Designing a nanobody against a plant RING domain

The surface this nanobody covers is a patch of cysteine-rich loops, bordered by a short helix, on a RING-type domain-containing protein from flowering plants (Mesangiospermae). All structures here are computed, and every effect on binding is a model's prediction rather than a measurement.

Target sequence: MLLSVFLALFLPCAGKGLSAAELSKLPEVAAKELPMGNECAVCLDDIEPEQIARRIPVCNHGFHIECADRWLAKHPFCPVCRGKIDRERLVVDPDGGDGEDSPV

Starting nanobody: QVQLQESGGGLVQAGGSLRLSCAASGSISSISNAGWYRQAPGKEREFVAAIFTGGSTIYADSVKGRFTISRDNAKNTVYLQMNSLKPEDTAVYYCAVAVRRSGIQAYWGQGTQVTVSS

Backbone model:
């Protein structure tokens, strides 16, 4: 059934994705600064070098903000490598602890 | 309007090889970026490989070193060479193509079945 295949491809299955608050904590960088390149595998289009992109902390793959957020709201893992996003690491923000608090 | 036709799927023994083709036709002057995705029964769709206009390629970790994506721009065709096939590679494989003109949209094929038996 073409409609069933279409739904499986474009509509996410029931699952546990990132909340809007969690999505807002993910890194946003200019695409030219992405370590893994400025090609978005979600939409199969390039990200303009000066455009702000979403970077996945685990694997450093980058995506358009809208592409990444739409995927991650349903699937808490990288679209390319399936590296799982650790929500606990999202709350460990370097903005807080200073100097001597580094775990290293 | 763009039509995609996948071909090259089938039944193959583990360790074997298949070459998938995706031919684009219709109102398209050239393929820009293209990719392959797959979906096994009872699993979510997953990314397999992509090739971008500049020639860069991206592979899922599960297929890296075994699969090769390529394209022939003169034929508007994208290929997926699948070597050292495993039963875990059994899935319906879908081709997707992006058009770089205004309205960034991917077109999807109807899929081709790949079945790897031991």
């Amino acid at each position: 059934m073409l409609l069933s295949v279409f739904l499986a491809l474009f509509l996410p299955c029931a699952g546990k994705g990132l909340s809007a608050a969690e999505l807002s904590k993910l890194p946003e960088v200019a695409a030219k600064e992405l370590p893994m390149g400025n090609e978005c595998a979600v939409c199969l289009d390039d990200i303009e070098p000066e455009q702000i992109a979403r970077r996945i902390p685990v694997c450093n793959h980058g995506f358009h903000i809208e592409c990444a957020d739409r995927w991650l709201a349903k699937h808490p893992f990288c679209p390319v490598c399936r590296g799982k996003i650790d929500r606990e690491r999202l709350v460990v923000d370097p903005d807080g602890g200073d100097g001597e608090d580094s775990p290293v | 309007q763009v039509q995609l036709q996948e071909s090259g799927g089938g039944l193959v023994q583990a360790g074997g090889s298949l070459r998938l083709s995706c031919a684009a036709s219709g109102s398209i002057s050239s393929i820009s970026n293209a990719g392959w995705y797959r979906q096994a029964p009872g699993k979510e769709r997953e990314f397999v490989a992509a090739i971008f206009t500049g020639g860069s390629t991206i592979y899922a970790d599960s297929v890296k070193g075994r699969f090769t994506i390529s394209r022939d721009n003169a034929k508007n065709t994208v290929y997926l060479q699948m070597n050292s096939l495993k039963p875990e590679d059994t899935a319906v494989y879908y081709c997707a193509v992006a058009v770089r003109r205004s309205g960034i949209q991917a077109y999807w094929g109807q899929g081709t079945q790949v079945t790897v038996s031991s």

Numbering runs sequentially along each chain rather than following an antibody scheme. Each step makes replacements in the binder and is compared with the parent sequence, the best design up to that point.

At the start, binder N33 in CDR1 hydrogen-bonds to the backbone of target L44 and rests against that leucine, as does A98 in CDR3. In CDR2, F52 lies against target E39, L44 and D45, S56 hydrogen-bonds to E39, and I58 meets E39 and V80. From the framework, Y37, E44, F47 and D61 reach target A41, H75, V80 and C81.

What does N33R/F52L/I104A, one replacement in each CDR, do to the starting design? It ranks worse and is set aside. The variant has no reliable placement on the target, so its contacts are unknown. Binder I104 had no stable partner, but N33 and F52 both engaged target L44, making their loss the likelier cause.

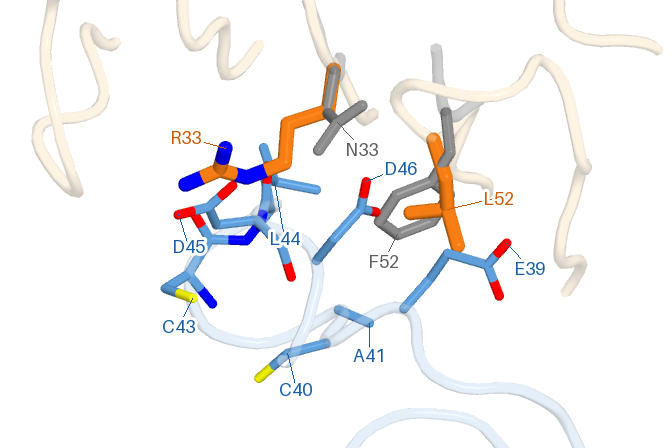
Binder F52L and N33R overlaid on the parent's pose near target E39, L44 and D45, with old side chains gray, new ones orange and target residues blue. In every panel, a dashed line is a polar contact in that particular model; the discussion ignores those that don't recur across predictions.

How does A98G/I104T in CDR3 fare? It ranks about the same, and the parent sequence stays. The binder shifts, with G98 only grazing target C43 and L44 and T104 brushing C43. The alanine's packing against L44 seems dispensable.

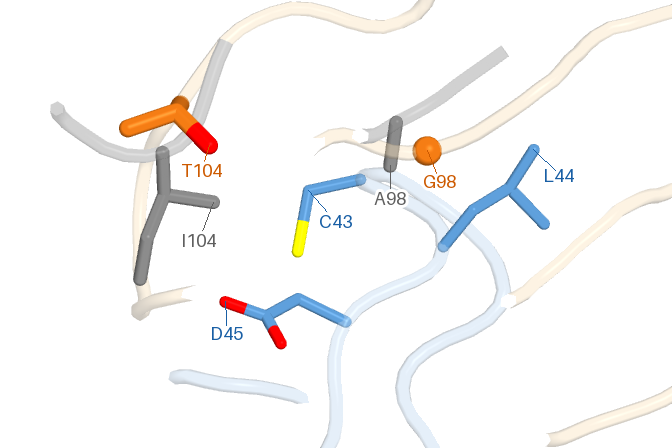
Binder I104T and A98G beside target C43, L44 and D45.

What follows from N33I/A50M/A96R, spread over the three CDRs? The design ranks worse and is not kept. No dependable pose emerges. Isoleucine lacks the amide that lets N33 bond to the backbone of target L44, while A50 and A96, which skimmed that leucine, become long side chains that may crowd it.

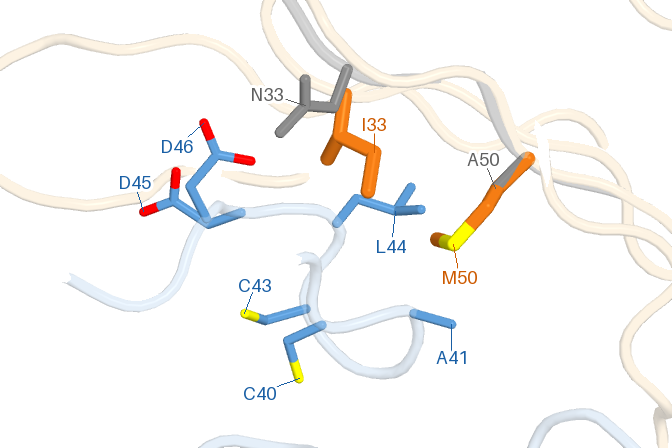
Binder N33I and A50M overlaid on the parent's pose around target C43, L44 and D45.

Where does S56N/A106V, in CDR2 and CDR3, place the design? It ranks better and becomes the parent sequence. N56 keeps the hydrogen bond to target E39 and adds packing against it, while V106 comes within light reach of target C43. The pose moves, and binder E44 gains a salt bridge to target R82. Either replacement could be responsible.

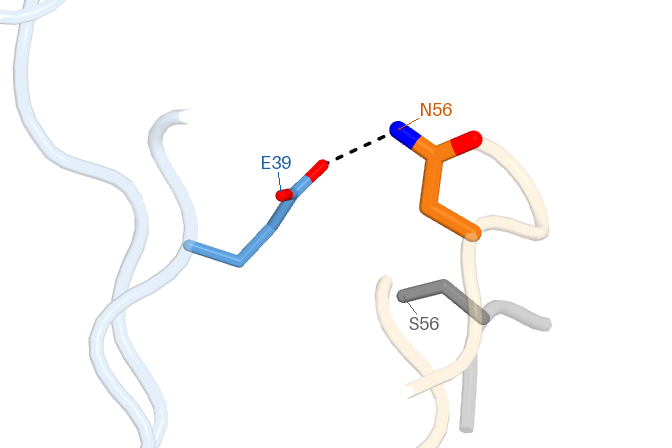
Binder S56N next to target E39.

What happens with F52Y/A98D, also in CDR2 and CDR3? This step ranks far worse and is dropped. The model cannot settle on a pose. F52 lay against target E39, C40, L44 and D45, where an added hydroxyl may not fit. Aspartate at 98 would put a charge beside the greasy L44, near an already acidic stretch of the target.

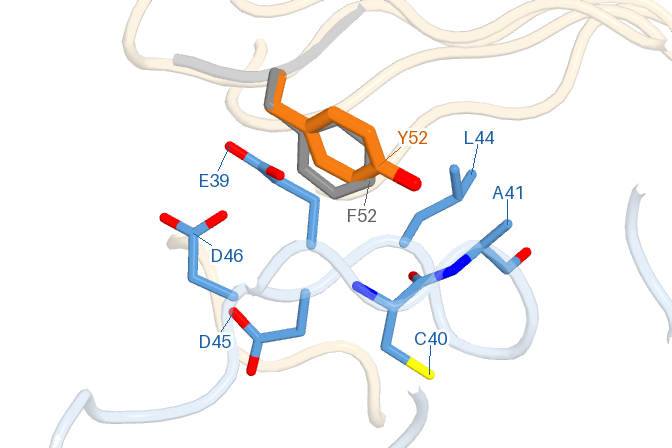
Binder F52Y overlaid on the parent's pose among target E39, C40, L44 and D45.

How does the CDR3 trio A98G/S102R/Q105P compare? It ranks better, and all three replacements are carried forward. As the pose shifts, G98 gives up the packing on target L44, R102 finds no lasting partner, and P105 just reaches target C43. Binder E44 loses its salt bridge to target R82, and binder I104 leaves target D45. These contacts do not explain the gain, though glycine and proline may reshape the loop.

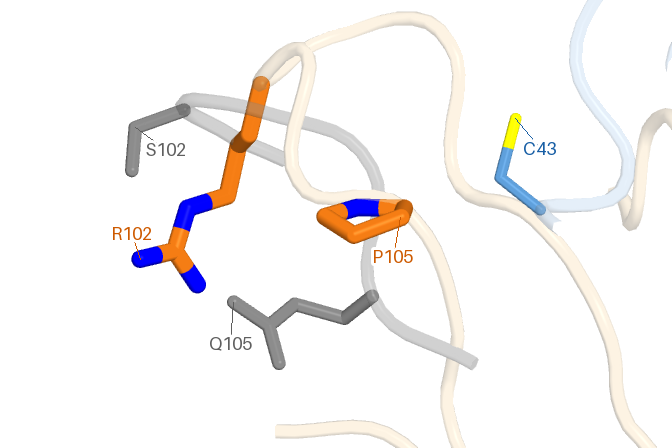
Binder S102R and Q105P with target C43.

What comes of N33D/A34P in CDR1? The variant ranks far worse, leaving the parent sequence in place. Its position on the target is uncertain. Aspartate has nearly the shape of asparagine, but its side chain cannot donate a hydrogen bond and brings negative charge near target D45 and D46. Proline, replacing an alanine that grazed target L44, may also distort the backbone.

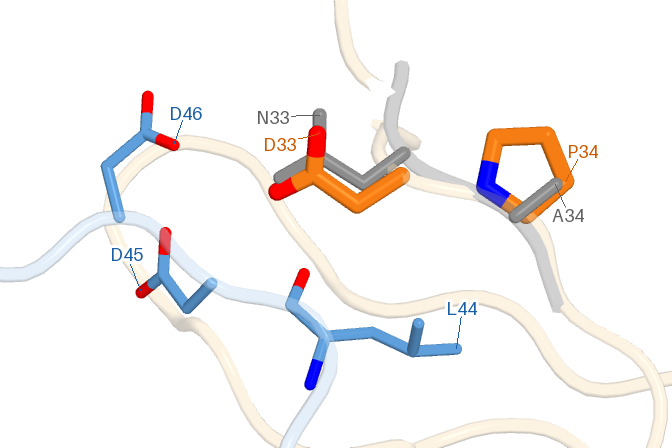
Binder N33D and A34P overlaid on the parent's pose by target L44, D45 and D46.

And F52P/N56D in CDR2? It too ranks far worse and is discarded. No convincing pose is found. Proline removes the aromatic ring that covered target E39 and L44, and aspartate at 56 would face E39 with a like charge where asparagine offered a hydrogen bond.

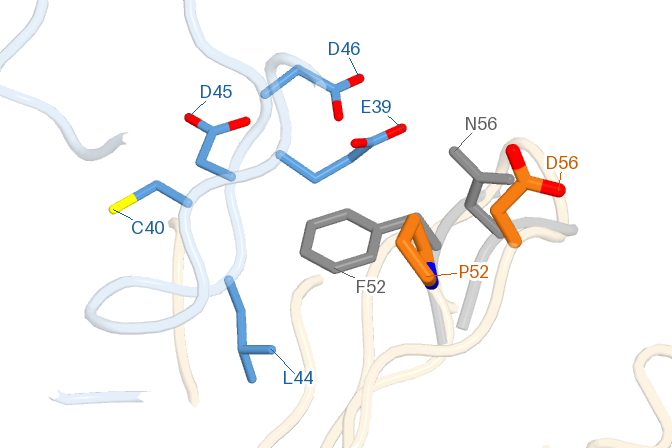
Binder F52P and N56D overlaid on the parent's pose near target E39, L44 and D45.

What is the effect of F52Y/P105A, in CDR2 and CDR3? The design ranks far worse, so neither replacement stays. The binder again lacks a trustworthy pose. P105 had only slight contact with target C43, though it may stiffen the loop. Tyrosine at 52 has now accompanied a large drop with different partners, which casts suspicion on its hydroxyl.

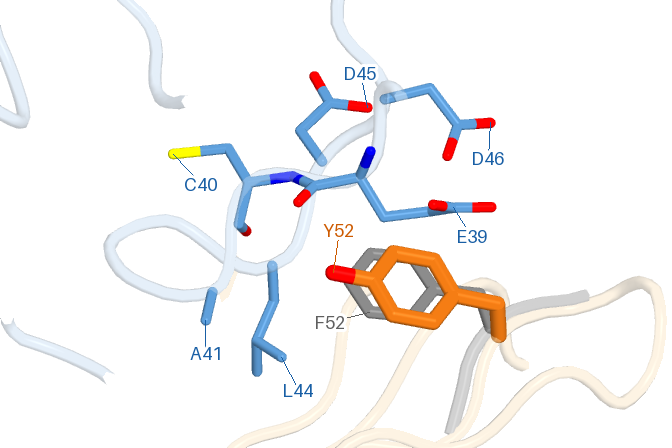
Binder F52Y overlaid on the parent's pose beside target E39, L44 and D45.

How does A34V/N56S, in CDR1 and CDR2, turn out? It ranks better and is the new parent sequence. V34 skims target L44 as alanine did, and the restored S56 both bonds to and packs against target E39, as asparagine did. The visible gain lies elsewhere, in a backbone hydrogen bond between binder R101 and target D45, so the benefit may be indirect.

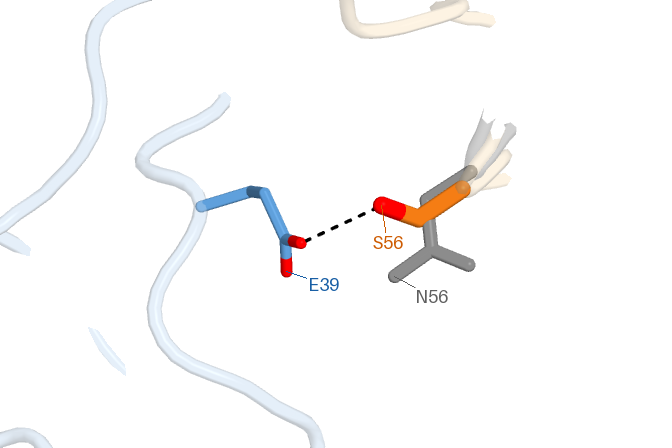
Binder N56S alongside target E39.

What does N33K/F52Y/G98F do across the three CDRs? The result ranks far worse and is not adopted. It yields no reliable pose. All three positions border target L44: N33 bonded to its backbone, F52 covered it and G98 lightly touched it. Enlarging them together plausibly leaves the leucine too little room.

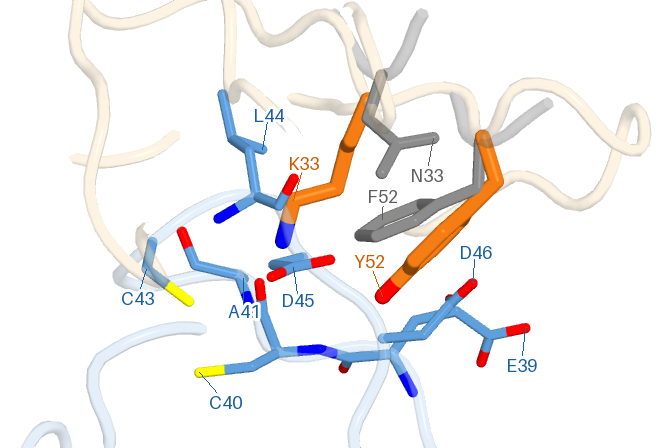
Binder F52Y and N33K overlaid on the parent's pose around target E39, L44 and D45.

Where does G54N/R100I, in CDR2 and CDR3, land? It ranks far worse, and the parent sequence holds. Yet N54 adds a hydrogen bond to target E39 where glycine had no regular contact, and I100 grazes target D45 just as arginine did. The contacts do not account for the drop. Losing a positive charge near D45, or a flexible glycine in CDR2, may outweigh the new bond.

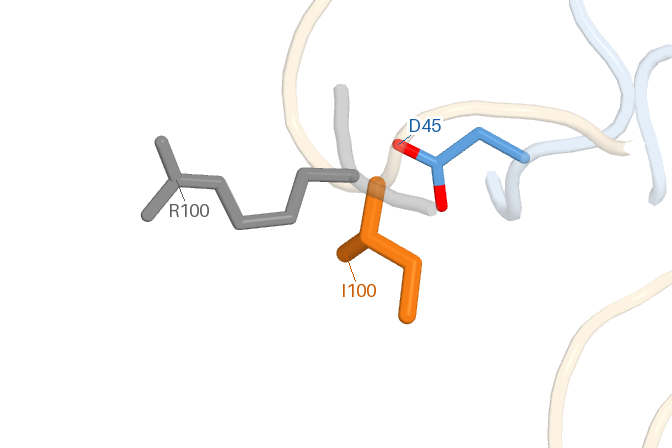
Binder R100I near target D45.

What about V34K/F52L/I58T, in CDR1 and CDR2? This variant ranks far worse and goes no further. Its placement is unresolved. Leucine offers less surface than F52 spread over target E39, L44 and D45, and threonine is smaller and more polar than the I58 that met target E39 and V80. Lysine adds length and charge where V34 skimmed L44. Any of these could contribute.

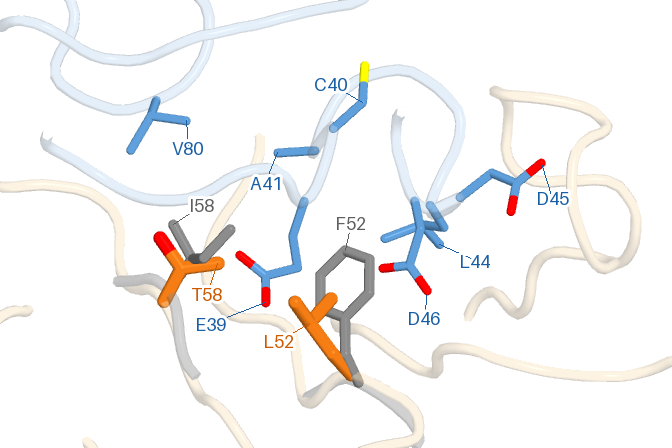
Binder F52L and I58T overlaid on the parent's pose with target E39, L44, D45 and V80.

How does N33D/F52R/P105A, touching each CDR, compare? It ranks far worse and is left behind. No firm pose is predicted. Arginine might seem suited to target E39 and D45, but it replaces a ring that also covered L44. N33 and P105 lay against that leucine too, with P105 now also resting on target C43, so the step disturbs this patch from several sides.

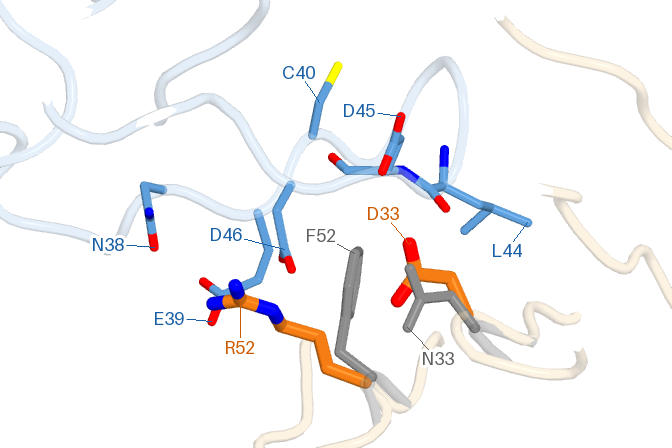
Binder F52R and N33D overlaid on the parent's pose by target E39, L44 and D45.

What results from G35S/G98S/I104Y, in CDR1 and CDR3? The design ranks far worse, and the parent sequence is unchanged. The model gives no dependable arrangement. Both glycines sat at the edge of target L44, where even serine may be too large. Tyrosine also adds bulk where I104 brushed target C43 and R70.

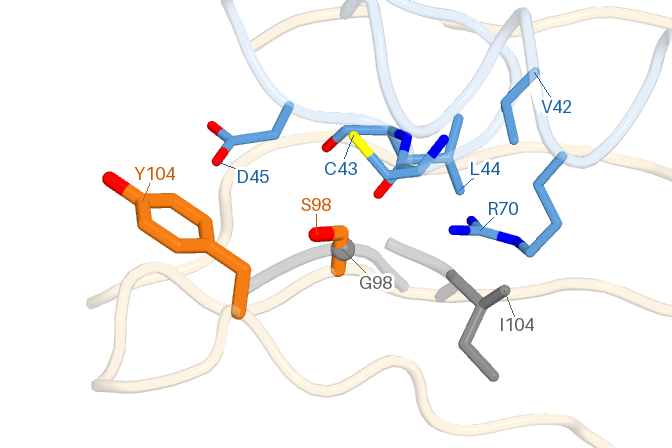
Binder I104Y and G98S overlaid on the parent's pose near target C43, L44 and R70.

How does G35T/G98M/R102E fare in those same loops? It likewise ranks far worse and is rejected. With no secure pose, crowding of target L44 by side chains at both glycine positions is only an inference. R102 had no steady partner, but reversing its charge may be unfavorable near the target's acidic residues.

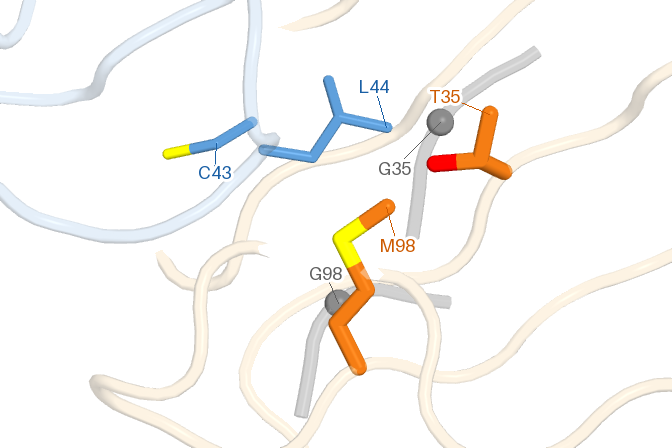
Binder G98M and G35T beside target C43 and L44.

What does V99R/I104T/V106A in CDR3 bring? It ranks far better and takes over as the parent sequence. R99 forms a backbone hydrogen bond with target D45, where valine had no lasting contact. T104 grazes target V42 and C43 instead of C43 and R70, and position 106 stays out of steady contact. Binder R101 loses its backbone bond to D45, but R100 gains one, R102 forms a salt bridge with D45, and Y37 settles against target L44. The loop appears to reorganize around the aspartate, though no single replacement can be credited.

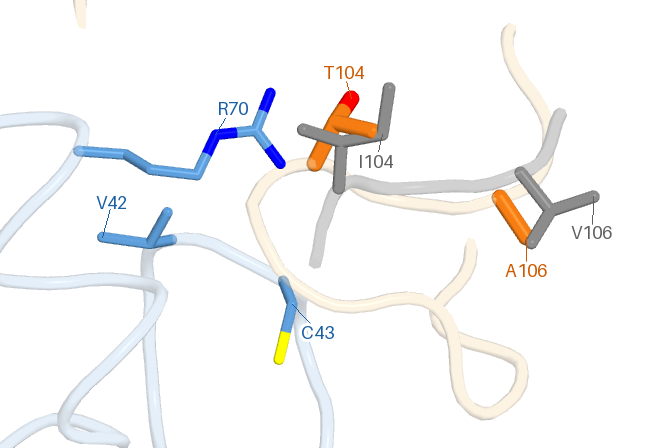
Binder I104T and V106A with target V42, C43 and R70.

What is the outcome of V34F/A50N/T104S, one in each CDR? It ranks far worse and is not retained. The pose becomes unreliable. V34 and A50 only skimmed target L44, so a bulky ring and a polar amide may fit poorly there. Serine also removes a methyl group from T104, which lightly touched target V42 and C43.

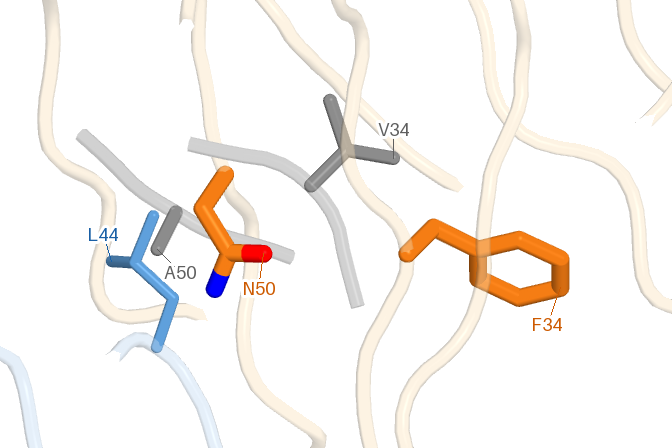
Binder A50N and V34F overlaid on the parent's pose next to target L44.

The best design overall comes from the V99R/I104T/V106A step. It ranks far better than the start, has a confidently predicted interface, and differs from it by A34V/A98G/V99R/S102R/I104T/Q105P.

Final nanobody: QVQLQESGGGLVQAGGSLRLSCAASGSISSISNVGWYRQAPGKEREFVAAIFTGGSTIYADSVKGRFTISRDNAKNTVYLQMNSLKPEDTAVYYCAVGRRRRGTPAYWGQGTQVTVSS

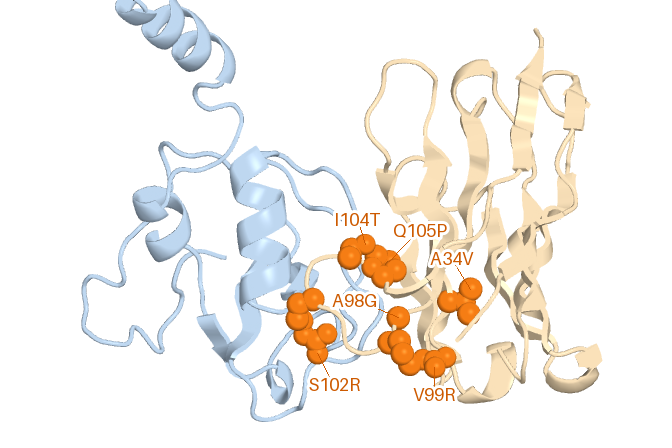
The final complex, with the target pale blue, the binder pale orange and side chains that differ from the start as orange spheres.

The predictions favor a binder that surrounds target L44, using an asparagine at 33 to bond to its backbone and Y37, F52 and P105 to pack against it. Every step replacing N33 or F52 ranks worse, even with tyrosine at 52, although each includes other replacements. Nearby, the favored residues are small: glycine at 35, alanine at 50 and 96, alanine or valine at 34, and glycine or alanine at 98.

On the acidic side, the predictions favor serine or asparagine at 56 for target E39, and an arginine-rich CDR3 for target D45. R99 and R100 make backbone hydrogen bonds with D45, while R102 forms a salt bridge with it, hydrogen-bonds to target H64, packs on E66 and C67, and makes a backbone hydrogen bond with R70. Binder F47 and I58 supply hydrophobic cover for target V80. Binder Y37 bonds to the backbone of target A41, and binder E44, E46 and D61 meet target H75, R82 and C81, respectively.

As far as these combined replacements can show, the predictions argue against adding bulk around target L44, placing acidic side chains near target E39 and D45, or giving up the phenylalanine ring at binder position 52.